Biochemist: One target phenylalanine touches both a tyrosine and an isoleucine of this 66-residue minibinder. The target is a fimbrial-type adhesion domain-containing protein from Winslowiella.

Target sequence: MVMLYAAGVQAEIIMDGGEINFTGRVVSQPCVVAPDSADIDVDMGRISKQDLLQNGKSQTKNFSIRLTNCNTSTVQSVRVTFSGNEDSKLPGRLDITGDADGAAIRLLNQDGSAIIINNPAQGIPLNDGENTLNFGAYLEAQPATELVTGNYAASANFILSYQ

Starting binder: QNFFDFLAEEIKKSGGKEDYEKYPYEITFYAPDPNKYSAEELIKKVKERNEEYKKKIKEVLKKAKQ

Folding the sequences together gives this model.
Amino acid sequence: MVMLYAAGVQAEIIMDGGEINFTGRVVSQPCVVAPDSADIDVDMGRISKQDLLQNGKSQTKNFSIRLTNCNTSTVQSVRVTFSGNEDSKLPGRLDITGDADGAAIRLLNQDGSAIIINNPAQGIPLNDGENTLNFGAYLEAQPATELVTGNYAASANFILSYQ
Amino acid sequence: QNFFDFLAEEIKKSGGKEDYEKYPYEITFYAPDPNKYSAEELIKKVKERNEEYKKKIKEVLKKAKQ
Repeated sequence: MVMLYAAGVQAEIIMDGGEINFTGRVVSQPCVVAPDSADIDVDMGRISKQDLLQNGKSQTKNFSIRLTNCNTSTVQSVRVTFSGNEDSKLPGRLDITGDADGAAIRLLNQDGSAIIINNPAQGIPLNDGENTLNFGAYLEAQPATELVTGNYAASANFILSYQ
Repeated sequence: QNFFDFLAEEIKKSGGKEDYEKYPYEITFYAPDPNKYSAEELIKKVKERNEEYKKKIKEVLKKAKQ
């Protein structure tokens, strides 16, 4: 059963369409996602049941998305949207698959504030050239739910919006 | 309003200039059990399950270019 995602966008910025320029694949892009950031694997490490029971969450694992060849002449910031299956008991968290149960993945902006999946994260100011977008992730115990340890994985997609 | 409508609106606002050959980008979080699976096997299984979702995103991207 696929959880229904209601990606509510309350604010709308109306842009008359930009010109699509196909002279060179990246010549008209605000940034280019670095090849090693196009498919990211994050090793969450072995997570202690004791940590989850005592603290409600695991230690945070940091990860980054690298952008190259950024041109800030027309845009000044970027928002990342992490899209995936939302946890049934913890709103805004990413559902996990595997032998583990009773927990979900919380994504974090660089300042430690919560990311709500299927919604844009905080905007990040861009500089010309290279930019590194820093995020965090931890496993979070569901409230009033039996925690089952074991392997797990979760997959999401990410999308960049420039402002 | 569903996520795909939101995505289509965001792409139109940015002018539809994203490199569609590598879109959508993917991220996988994992914690393998060292007694059961290698990390590669677990990652592969989760990515295979995500393929239908990626196809839907690619359809939205294709429509946004029109």

Structural biologist: That is target F158. The binder lays a strand between the target strands around I40 and A156, with two helices alongside. All structures and binding changes here are computed, not measured.

Biochemist: Call the best design so far the parent. Does the binder variant N35->G/Y37->E damage the interface?

Structural biologist: No, it likely benefits binding and becomes the parent. In helix 2, E37 makes a backbone hydrogen bond to target N151, where tyrosine only packed. G35 barely reaches the target, but may let its loop settle differently. Neither swap can take sole credit.

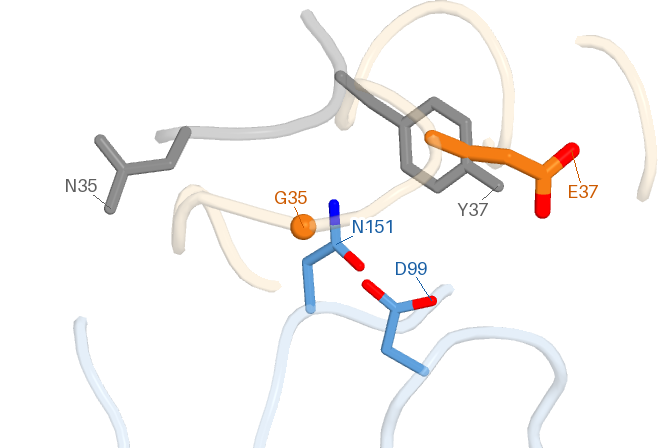
N35->G/Y37->E near target D99 and N151, old binder overlaid on the new pose, with old side chains gray, new ones orange and target residues blue. These views use one predicted model apiece and draw its polar contacts as dashes; the text goes by what most predictions agree on, which may be fewer bonds.

Biochemist: Is E10->I/E26->P/V46->L/Y53->I predicted to strengthen or weaken binding?

Structural biologist: Predicted to weaken it greatly, leaving no reliable pose. E26 pairs its backbone with target A38 and I40, and proline lacks the amide hydrogen that pairing needs. Isoleucine also cannot keep E10's salt bridge to target R79.

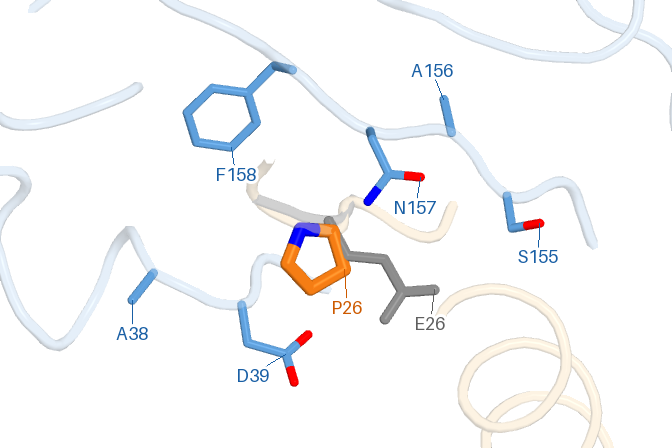
E26->P beside target A38, D39 and S155.

Biochemist: Does I27->W/L42->N gain or lose affinity?

Structural biologist: It loses predicted affinity. Strand residue I27 fills a hydrophobic pocket of target I40, V42, F63, F82, A156 and F158. Tryptophan reaches toward target S37 and I65 and leaves F82, suggesting a poor fit. N42 also gives up leucine's packing against target T97 and G98.

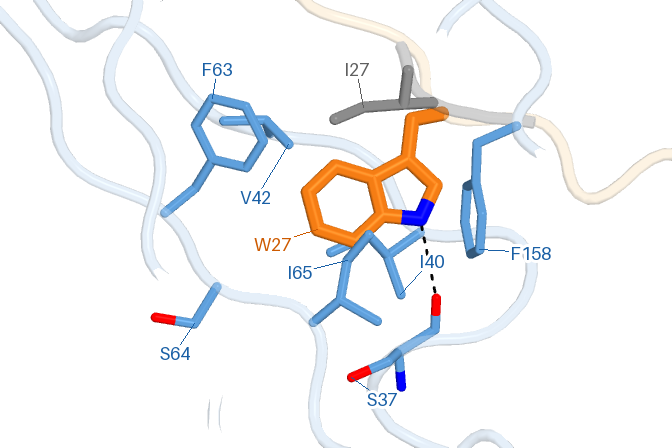
I27->W among target S37, I40, F63 and I65.

Biochemist: Would I27->S/T28->L/D33->Q/K47->Y make the binder better?

Structural biologist: Probably not; it looks far worse, and the model cannot place it confidently. Serine would leave the greasy pocket underfilled, while tyrosine forfeits K47's salt bridges to target D39 and D41.

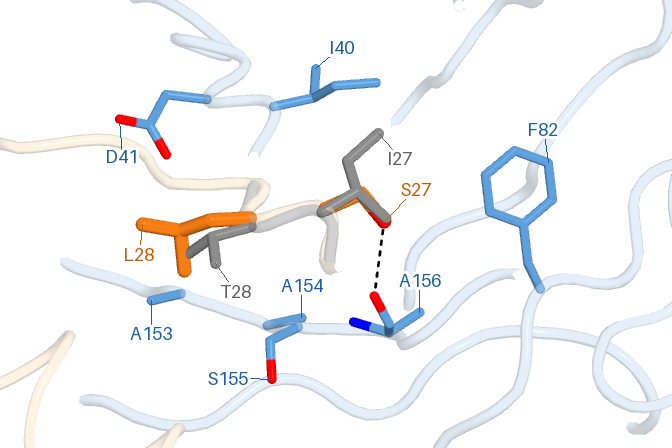
I27->S/T28->L near target I40, F82 and S155.

Biochemist: Should I27->V/P32->K be avoided?

Structural biologist: Yes, predicted binding drops. Valine, one carbon shorter, keeps most pocket contacts but misses target V42. In the loop, lysine loses proline's packing on target D43 and G45. Either loss could matter.

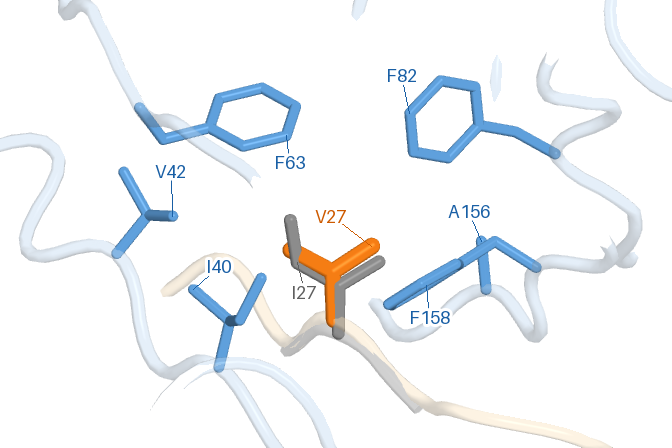
I27->V with target I40, V42 and F63.

Biochemist: Does Y25->K/F29->Q harm the interface?

Structural biologist: Yes, binding likely suffers badly, and the pose becomes uncertain. Y25 rests on target V33, A38 and F158. F29 sits among target V42, M44, F63, L94, I105, L107 and A137. Both swaps put polar groups into nonpolar surroundings, which is probably costly.

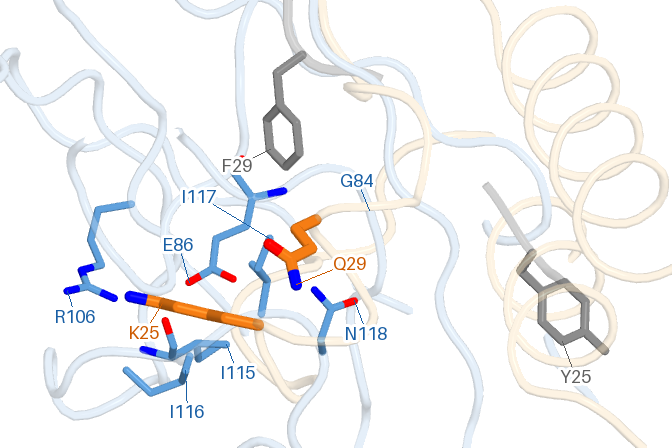
Y25->K/F29->Q overlaid on the parent's pose, with target residues including G84, R106 and N118.

Biochemist: Would Y25->E/E37->Y/I43->T/K65->S strengthen or weaken binding?

Structural biologist: It is predicted to weaken it sharply, with no dependable pose. I43 and K65 hardly engage the target, and Y37 restores the starting residue. That makes a charge on Y25's hydrophobic patch my main suspect.

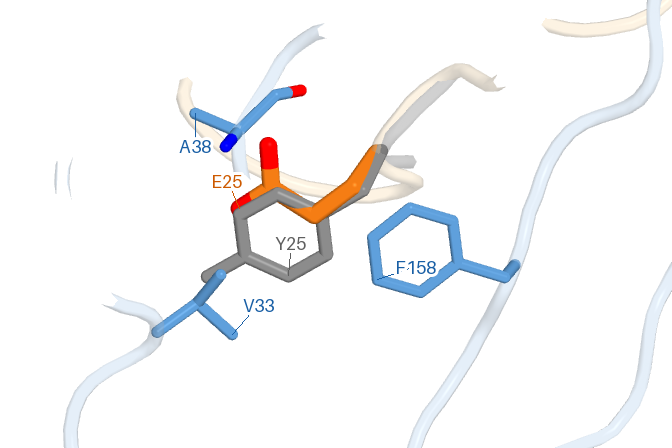
Y25->E against target V33, A38 and F158.

Biochemist: Does affinity rise or fall with F3->L/E26->D/P34->I/K36->R?

Structural biologist: Predicted affinity falls steeply, and no trustworthy complex emerges. Leucine may cover target T81, S83 and N118 less well than F3 in helix 1. Aspartate keeps a negative charge near target D39 and is a poorer strand former. The cause remains unresolved.

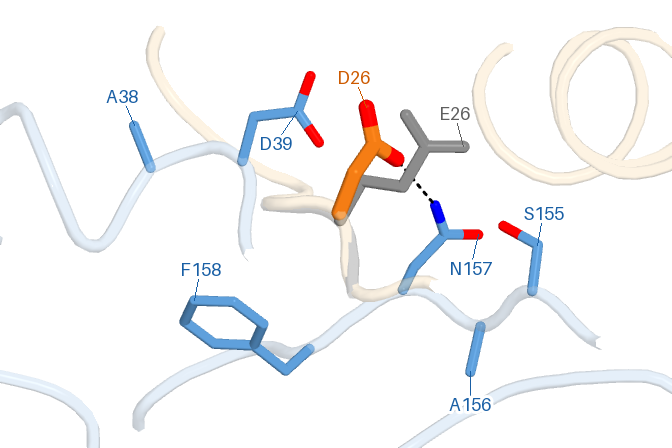
E26->D near target A38, D39 and N157.

Biochemist: Would Y25->K/K36->N be an improvement?

Structural biologist: Probably not; it looks far worse. K25 touches the same three target residues as tyrosine and keeps the backbone pairing, but a flexible chain may cover them less well than a ring. N36 also loses lysine's contact with target D99.

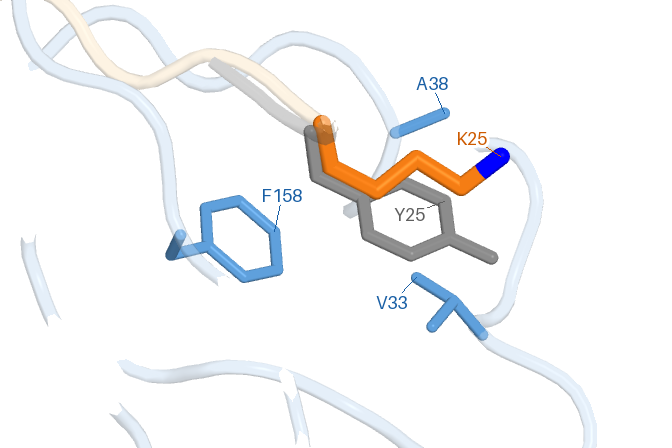
Y25->K with target V33, A38 and F158.

Biochemist: Is I27->L/F29->L/A31->P one to avoid?

Structural biologist: Yes, modelled binding drops heavily, without a credible pose. The leucines stay hydrophobic but change shape in both pockets, and proline would disrupt A31's backbone pairing with target Y152.

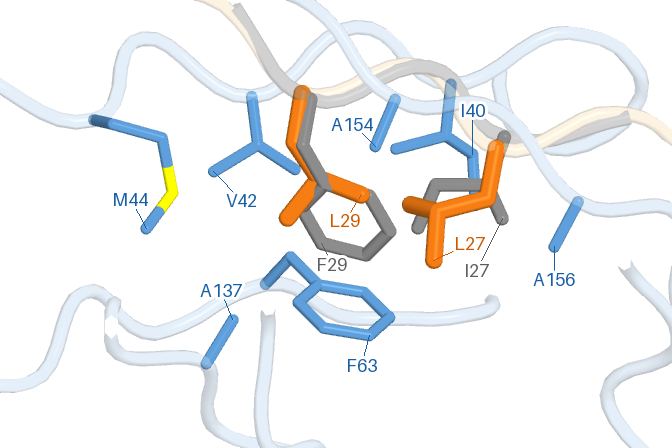
I27->L/F29->L among target I40, V42, M44 and F63.

Biochemist: Does E26->N/F29->W/I43->A/R49->A damage the interface?

Structural biologist: Yes, binding likely suffers severely, and the binder's position is unresolved. Tryptophan may overfill F29's pocket, while alanine removes R49's hydrogen bond to target T97.

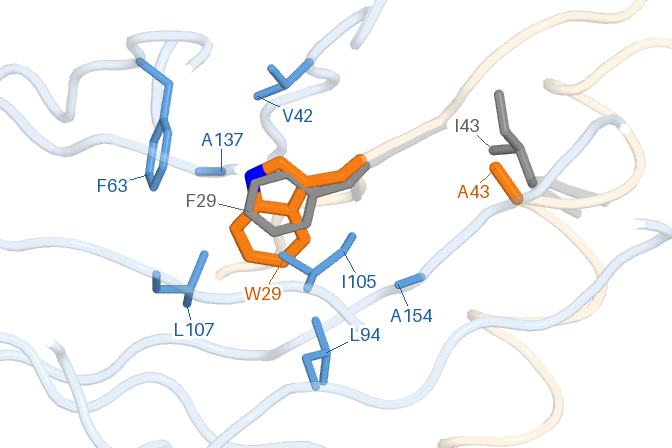
F29->W/I43->A, with target V42, F63, L94 and I105.

Biochemist: Is F6->R/E10->R/D19->I/E26->S predicted to strengthen or weaken binding?

Structural biologist: Predicted to strengthen it greatly, making this the parent. S26 keeps the strand pairing and removes a negative charge beside target D39, plausibly easing repulsion. Loop residue 19 moves from touching target Q29 to backbone pairing with Y162. R6 trades ring packing for a hydrogen bond to target N118, while R10 loses the salt bridge to target R79 but packs on P120. The gain belongs to the combination.

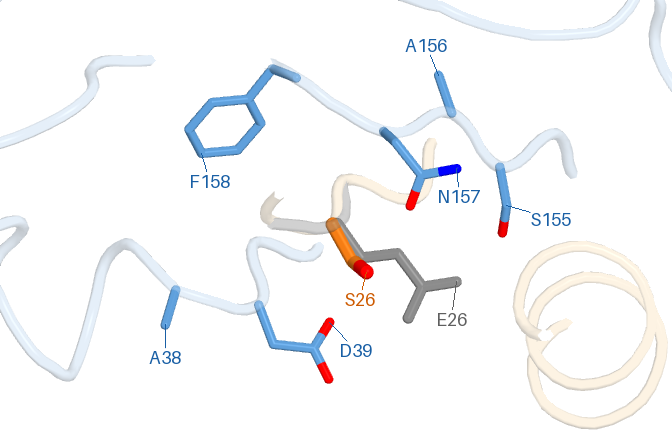
E26->S beside target A38, D39 and S155.

Biochemist: Does Y53->Q/K54->T gain or lose affinity?

Structural biologist: Neither; predicted affinity is about unchanged, so the parent stays. Glutamine loses tyrosine's packing on target S83 and G84 but still hydrogen bonds to S83. Both new helix residues hydrogen bond to target N157, perhaps compensating.

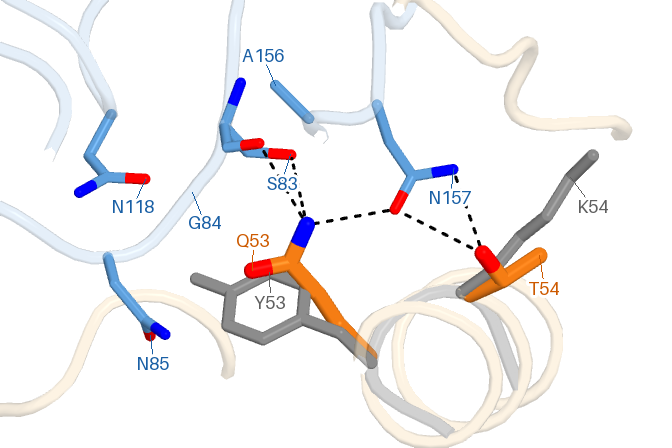
Y53->Q/K54->T near target S83, G84 and N157.

Biochemist: Would P32->I/P34->G/Y53->Q make the binder better?

Structural biologist: Probably, yes, and it becomes the parent. The new residues only graze the target, with Q53 leaving target S83. However, binder D33 and G35 gain backbone hydrogen bonds to target N151. Removing two prolines may free the loop to make them, though neither swap is isolated.

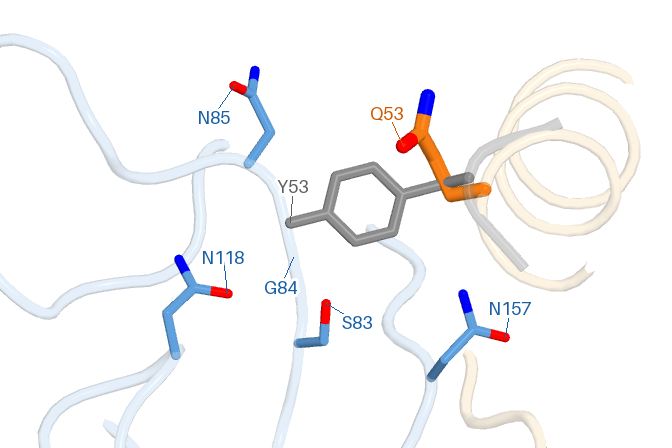
Y53->Q with target S83, N118 and N157.

Biochemist: Should F3->I/Y25->I/F29->R/G34->N be avoided?

Structural biologist: Yes, predicted binding drops drastically, with no convincing pose. Three aromatic contacts go at once, and arginine would bury a charge in F29's hydrophobic pocket.

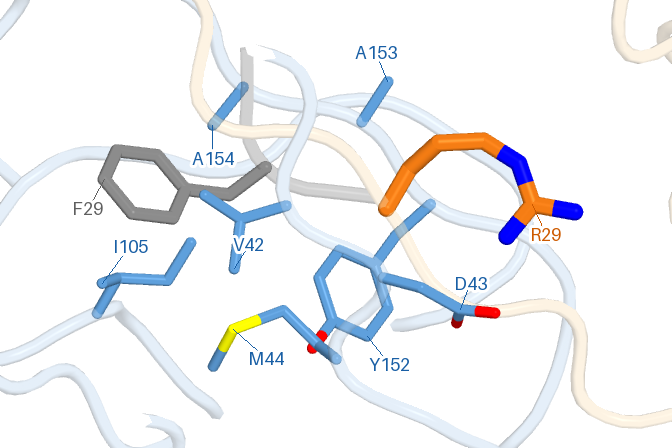
F29->R overlaid on the parent's pose, near target V42, M44 and I105.

Biochemist: Does R10->S/I27->L/T28->P/A31->P hurt the interface?

Structural biologist: Yes, binding likely suffers greatly. P28 loses backbone pairing with target I40, and P31 with target Y152, as expected without amide hydrogens. L27 also misses target F158, and S10 leaves target P120.

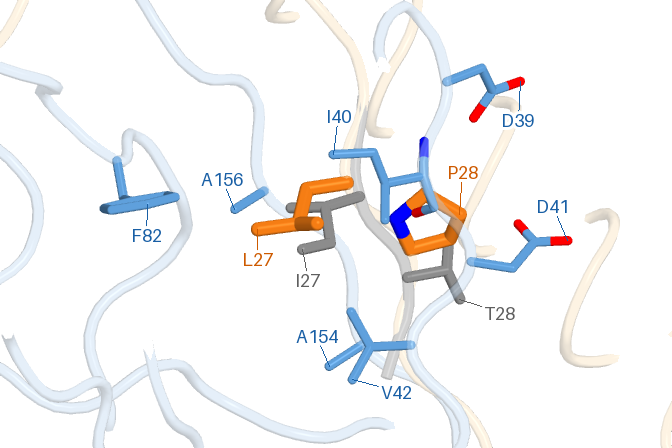
I27->L/T28->P near target I40, V42 and F82.

Biochemist: Would Y20->R/F29->H/A39->S/L61->Q strengthen or weaken binding?

Structural biologist: It is predicted to weaken it markedly, leaving the pose in doubt. Histidine keeps a ring at 29, but a smaller, polar one that probably suits the pocket poorly. Glutamine also replaces L61's hydrophobic contact with target I159.

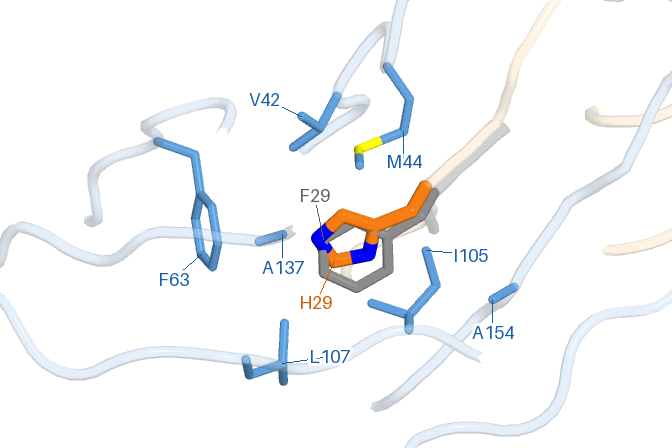
F29->H among target V42, M44, F63 and L107.

Biochemist: Does Y20->F/D33->Y/K47->R/N50->A gain or lose affinity?

Structural biologist: Neither; computed affinity holds, and the parent stays. F20 still packs on target S161, and R47 preserves the salt bridge to target D41. Y33 trades a salt bridge with target R46 for backbone hydrogen bonding. A50 loses asparagine's side-chain bonds, perhaps offset by new bonds from binder Y25 and S26 to target N157.

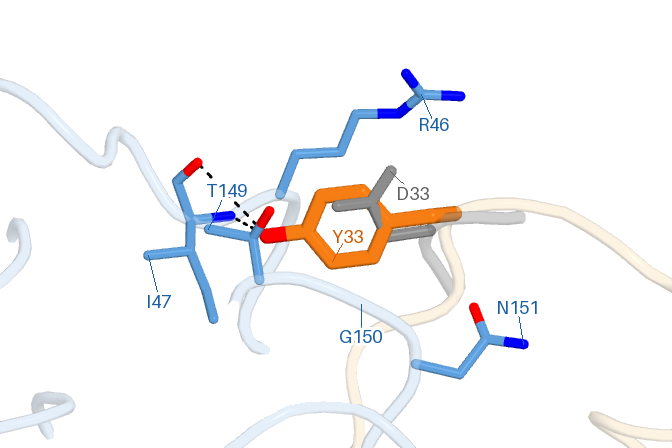
D33->Y beside target R46, G150 and N151.

Biochemist: Would K22->A/P24->D improve the binder?

Structural biologist: Probably not; it looks far worse. Alanine loses K22's salt bridge to target D16. P24 and D24 both contact the target only lightly, so contacts say little there, but proline may help shape the entry into the strand.

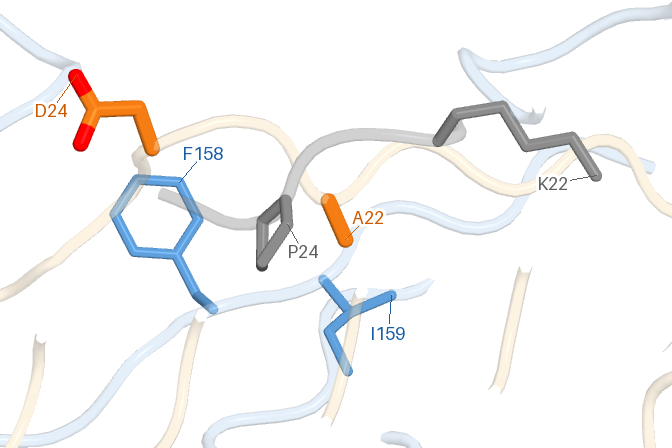
K22->A/P24->D near target F158 and I159, old binder overlaid on the new pose.

Biochemist: Which design is best overall?

Structural biologist: The one combining N35->G/Y37->E, F6->R/E10->R/D19->I/E26->S and P32->I/P34->G/Y53->Q. It is predicted to bind far better than the start, with a confidently modelled interface.

Final binder: QNFFDRLAERIKKSGGKEIYEKYPYSITFYAIDGGKESAEELIKKVKERNEEQKKKIKEVLKKAKQ

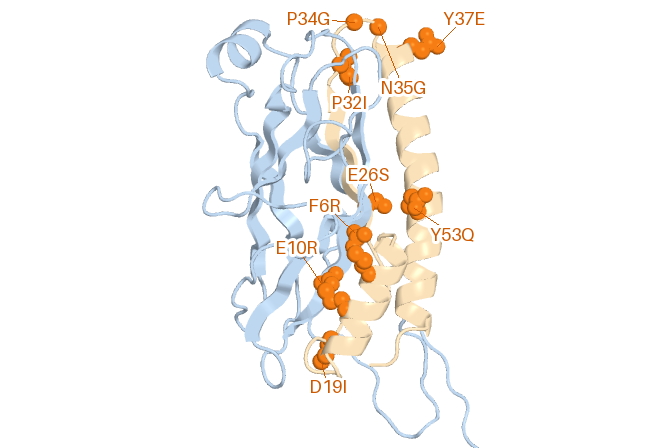
The final complex, target pale blue and binder pale orange, with side chains that differ from the start as orange spheres.

Biochemist: So what does this target want?

Structural biologist: The predictions favor a binder strand, residues 25 to 31, that pairs with target strands on both sides. It needs tyrosine at 25 against target F158, isoleucine at 27 and phenylalanine at 29 in the hydrophobic pockets. Every variant altering those three fares worse, though always alongside other swaps.

Around that core, they favor uncharged serine at binder 26 beside target D39, a positive residue at 47 for target D41, the K22 and P24 pair, and loops whose backbones reach target Y162 and N151. Binder positions 20, 33, 50 and 53 look more tolerant. Avoid prolines within the strand, and polar, charged or differently sized side chains in the pockets.